Client: The target is a GIY-YIG nuclease family protein from Alphaproteobacteria.

Target sequence: MRRWHKPIPLSKLHAGRVPDTPGVFVLLEDEGNLASVLKISPARSLKRSFERELDPPAGYQPAYPSALMFFETFSEVAEAERLLNEYKRRHGRNPALNSPY

Starting minibinder sequence: QKNLSKEELEELLEKFKKKLKEKFGKKNPELYDAIYEIVESNRDSLENAAYSAAFLIYLGEGGTAEQIKEILEAYEEVAQ

Consultant: All structures and effects on binding here are computed predictions, presumably reasonable but not measured.

Client: If Ser41Asp + Phe55Tyr were adopted in the starting binder, would the pair be worth keeping?

Consultant: Not especially; predicted binding barely changes. The binder has no reliable placement on the target with or without these changes in helices 2 and 3, so there are no contacts to interpret. The starting design stays.

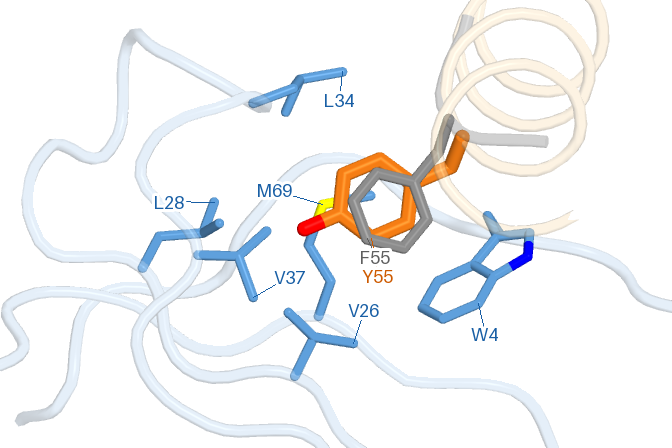
Phe55Tyr, with the old side chain gray, the new one orange, and target residues including Trp4, Val26 and Leu34 blue. Here and below, any dashes link polar atoms that lie close in one sampled model; the text counts only contacts that most of the models share.

Client: Will Asn48Met + Leu59Ile let the binder engage the target more strongly?

Consultant: Yes, more strongly, by prediction. A definite pose emerges, with Met48 in helix 3 lying against target Arg3 and His5, and Ile59, further along, against target Ile40, Leu83 and Tyr87. Nonpolar packing at both ends may settle the helix, though neither change can be credited alone. This becomes the best design so far.

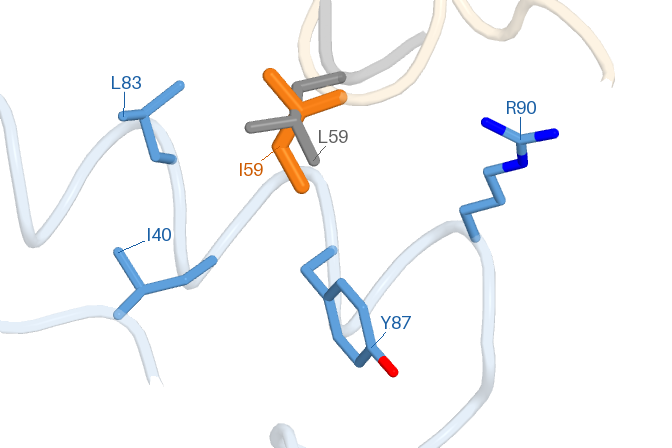
Leu59Ile with target Ile40, Leu83, Tyr87 and Arg90.

Client: Could Asn42Asp + Glu47Arg weaken that design's interaction with the target?

Consultant: Yes, it likely weakens it greatly, so the pair is dropped. The binder's loop residue Asn42 hydrogen-bonds to target Arg3, and Glu47 in helix 3 rests against target Lys6; after the changes, the pose is uncertain. Arg47 might repel that lysine, but the two effects cannot be separated.

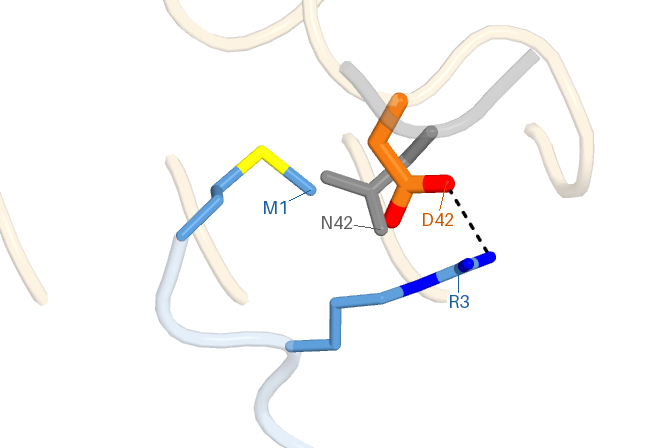
Asn42Asp with target Met1 and Arg3.

Client: If Ser45Pro + Tyr58Leu were adopted, would they be worth keeping?

Consultant: No, predicted binding declines. Loop residue Ser45 only grazes target Arg3, while Tyr58 in helix 3 lies against target Ala35 and Arg90. The variant has no dependable pose. Losing the aromatic ring could be responsible, as could constraining the loop with proline.

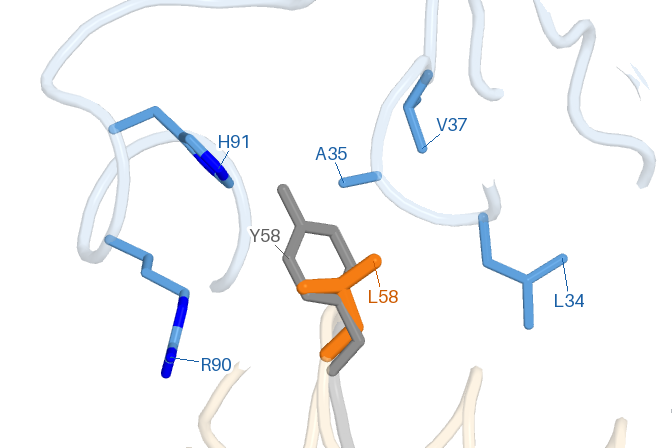
Tyr58Leu with target residues including Ala35, Arg90 and His91.

Client: Will Tyr51Ser let the binder engage more strongly?

Consultant: No, less strongly in the prediction, so Tyr51 stays. Its ring reaches from helix 3 across target Lys6, Pro7 and Leu34. Serine keeps a hydroxyl but is too small to cover that surface, which may be why the binder's placement becomes unclear.

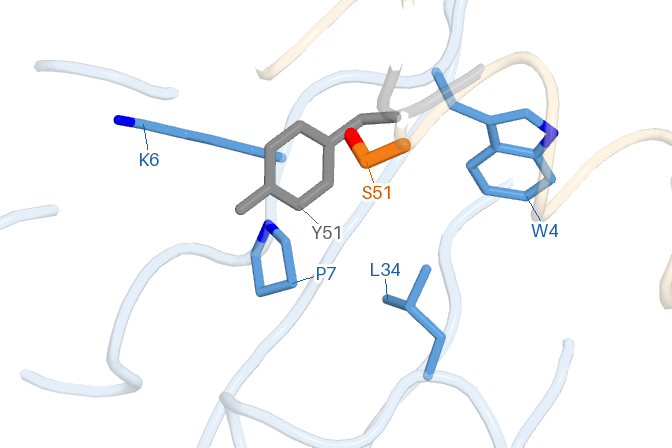
Tyr51Ser with target Trp4, Lys6, Pro7 and Leu34.

Client: Could Tyr58Phe weaken the interaction?

Consultant: Unlikely; it is expected to stay similar. Phenylalanine keeps the contact with target Ala35 and the backbone hydrogen bond to Arg90, trading packing against that arginine for Val37, Tyr87 and His91. Binder Ile59 also reaches target Glu86. The hydroxyl seems dispensable, but with no clear gain, Tyr58 remains.

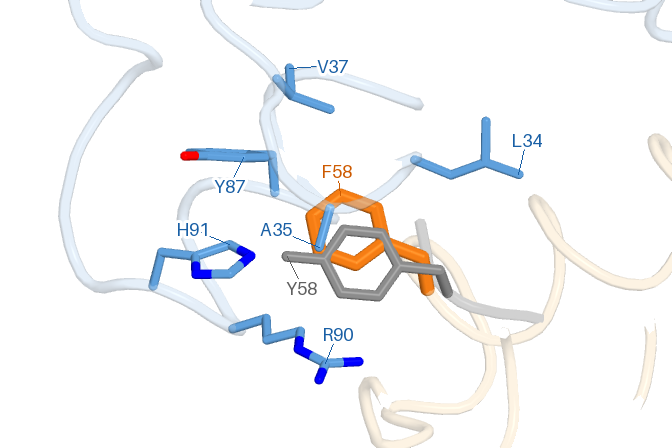
Tyr58Phe with target residues including Ala35, Val37, Tyr87, Arg90 and His91.

Client: Would Leu72Val be worth adopting for binding purposes?

Consultant: Not especially; modelled binding hardly moves. Either side chain reaches target Leu34 from helix 4, which probably explains the tolerance. Binder Phe55 loses touch with that leucine, while Ile59 picks up target Glu86. Leu72 is retained.

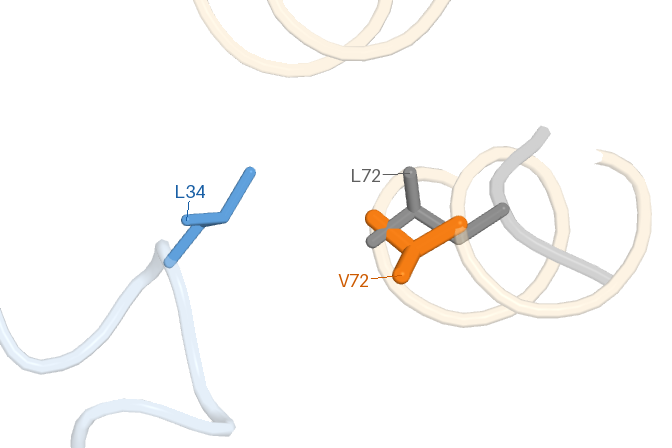
Leu72Val with target Leu34.

Client: Will Ile59Val give a stronger hold on the target?

Consultant: No, the predicted hold is about as strong, and Ile59 stays. The smaller valine keeps target Tyr87 but loses Ile40 and Leu83. Elsewhere, binder Phe55 and Leu56 shed some packing, Tyr58 shifts its packing to target His91, and Gly62 gains a backbone hydrogen bond to target Arg90. These shifts may offset one another.

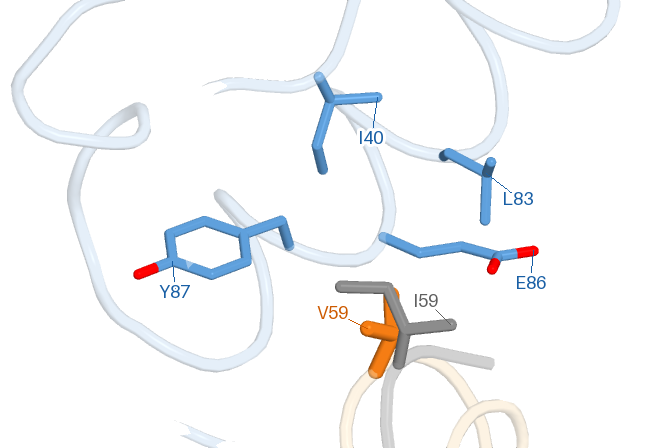
Ile59Val with target Ile40, Leu83, Glu86 and Tyr87.

Client: Could Glu47Gln + Ile59Met weaken the interaction?

Consultant: Unlikely; computed binding stays similar. Gln47 meets target Lys6 as glutamate does, Met59 keeps target Leu83 and Tyr87 though not Ile40, and binder Tyr58 gains a hydrogen bond to target His91. Position 59 appears to accept several nonpolar shapes. Nothing from this round is carried forward.

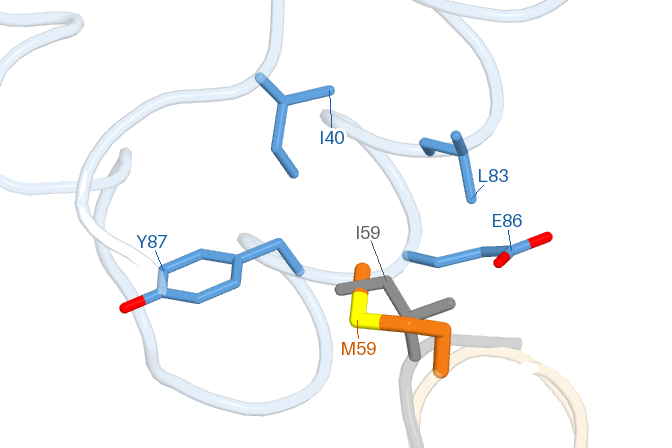
Ile59Met with target Ile40, Leu83, Glu86 and Tyr87.

Client: If Ala54Asp were adopted, would it be worth keeping?

Consultant: No, binding is predicted to decline. Ala54 in helix 3 just brushes target Leu34, and with aspartate the binder has no settled pose. A carboxylate beside that leucine would plausibly give up water without finding a polar partner.

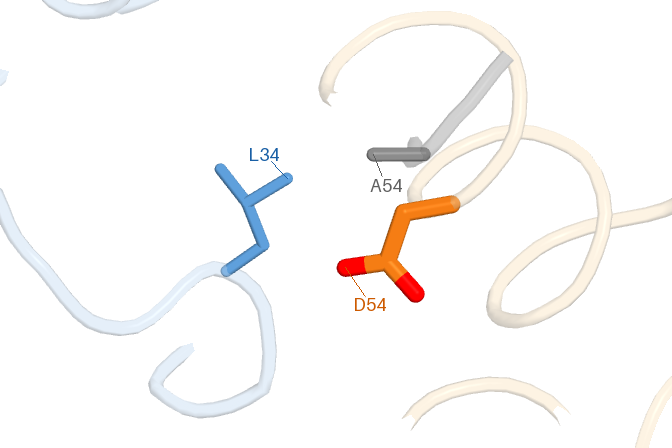
Ala54Asp with target Leu34.

Client: Will Gly60Phe let the binder engage more strongly?

Consultant: Yes, far more strongly, according to the prediction. Gly60, near the end of helix 3, makes no lasting contact, whereas phenylalanine reaches target Met1, Leu83 and Glu86. The ring probably helps by covering unused surface.

Elsewhere, binder Ser52 gains a hydrogen bond to the backbone of target Arg2, Tyr58 gains one to target His91, and Ile68 meets target Ala35, although binder Asn42 and Ile59 lose some packing. This is now the best design so far.

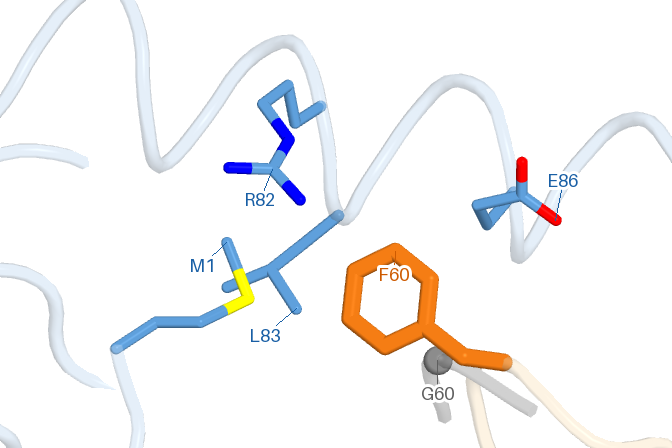
Gly60Phe with target Met1, Arg82, Leu83 and Glu86.

Client: Could Glu47Asp weaken the interaction?

Consultant: Unlikely; it is predicted to stay similar. The shorter aspartate no longer reaches target Lys6 consistently, suggesting that this contact contributes little. Glu47 stays.

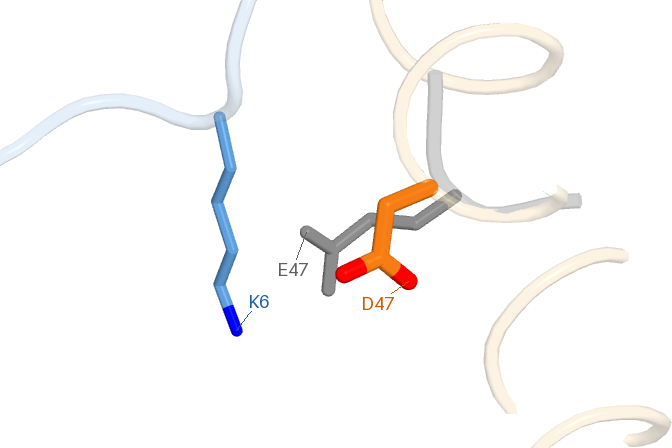
Glu47Asp with target Lys6.

Client: Would Gly25Lys be worth keeping if adopted?

Consultant: Not especially; expected binding barely changes, so Gly25 remains. Neither residue at this loop position makes sustained contact with the target. Binder Tyr58 adds packing against target His91, without evident benefit.

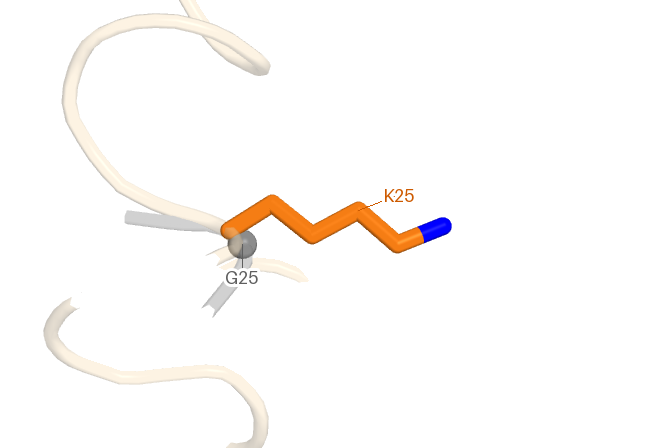
Gly25Lys, with no target residue close enough to be drawn.

Client: Will Leu56Asp let the binder engage more strongly?

Consultant: Yes, predicted binding is stronger. Leu56 in helix 3 sits against target Met1, Arg2 and Trp4. Aspartate stays against Arg2, forms a salt bridge with it and hydrogen-bonds to Trp4. The carboxylate probably suits this spot because it has polar partners, which position 54 seems to lack.

Binder Glu37, Phe55 and Ile59 also gain contacts with target Met1, Val37 and Leu83, respectively. Asp56 joins the best design so far.

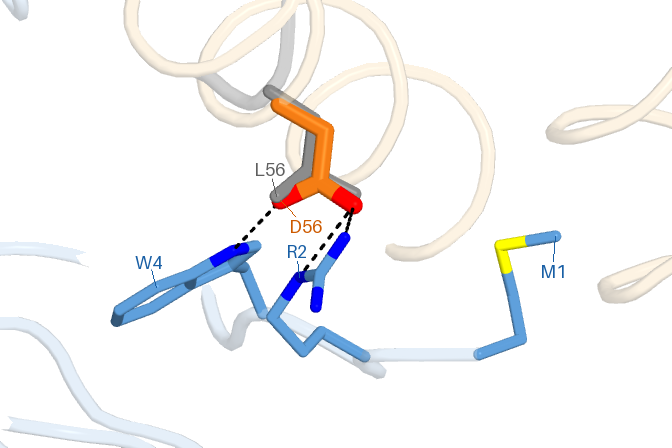
Leu56Asp with target Met1, Arg2 and Trp4.

Client: Could Asp56Glu + Phe60Lys weaken the interaction?

Consultant: Yes, it is expected to weaken it, and neither change is kept. Glu56 preserves the salt bridge and hydrogen bond. However, Phe60 lies against target Arg2, Arg82, Leu83 and Glu86, while Lys60 merely skims Arg2 and Glu86. Binder Glu37, Ser52 and Ile59 lose contacts too. The missing ring is a plausible cause, though this round does not isolate it.

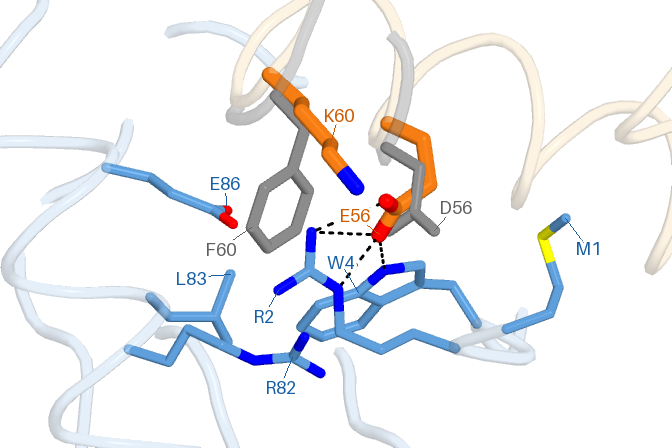
Asp56Glu + Phe60Lys with target Met1, Arg2, Trp4, Arg82, Leu83 and Glu86.

Client: If Glu47Ile were adopted, would it be worth keeping?

Consultant: Not especially; computed binding is much the same, so Glu47 stays. Isoleucine still touches target Lys6, while binder Glu37 loses target Met1. A negative charge at position 47 appears unnecessary.

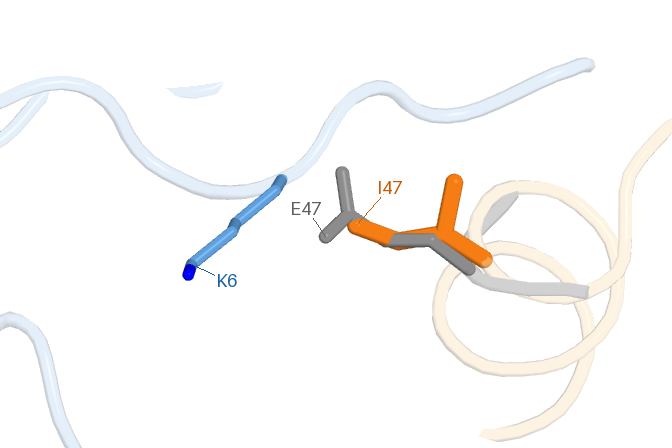
Glu47Ile with target Lys6.

Client: Could Phe55Ala + Ala65Asp weaken the interaction?

Consultant: Yes, the predicted weakening is large, and the pair is dropped. Phe55 nestles among target Trp4, Val26, Leu34, Val37 and Met69, of which alanine retains only Trp4. Position 65 in helix 4 grazes target Ala35 either way. Binder Ile59 gains target Trp4, and Glu37 loses target Met1. Emptying the hydrophobic pocket could explain the decline, although the new charge may contribute.

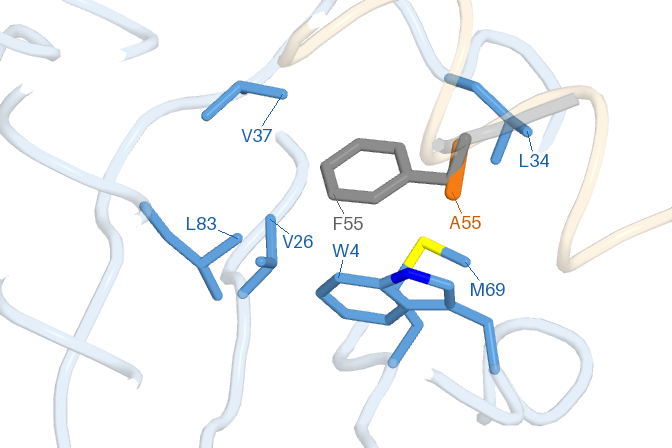
Phe55Ala with target residues including Trp4, Val26, Leu34, Val37 and Met69.

Client: Which design is best overall?

Consultant: The one carrying Asn48Met + Leu56Asp + Leu59Ile + Gly60Phe. It is predicted to bind far better than the start, with a confidently modelled interface.

Final sequence: QKNLSKEELEELLEKFKKKLKEKFGKKNPELYDAIYEIVESNRDSLEMAAYSAAFDIYIFEGGTAEQIKEILEAYEEVAQ

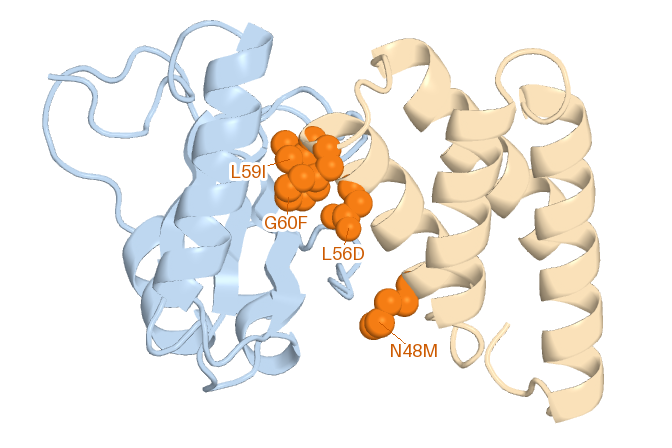
The whole final complex, with the target pale blue, the binder pale orange, and side chains that differ from the start as orange spheres.

Client: What does this target want from a binder?

Consultant: The predictions favor an interface carried by the binder's helix 3 and rich in aromatic side chains. Tyr51 covers target Pro7 and Leu34, Phe55 fills the pocket beside target Trp4, and Phe60 lies over target Leu83 and Glu86. Position 58 takes tyrosine or phenylalanine, and position 59 takes isoleucine, valine or methionine against target Tyr87.

Along the target's positively charged N-terminal stretch, they favor well-placed polar partners: Asp56 for target Arg2 and Trp4, Ser52 for the backbone there, and Asn42 and Asp44 for target Arg3, with binder Met48 packing alongside. The case for Ser52 and Asp44 rests on contacts alone. Binder positions 25, 47 and 72 allow some variation.

The predictions disfavor serine at 51 and aspartate at 54. With less certainty, since those changes come in pairs, they also argue against removing the rings at 55, 58 and 60, and against combining Asp42 with Arg47.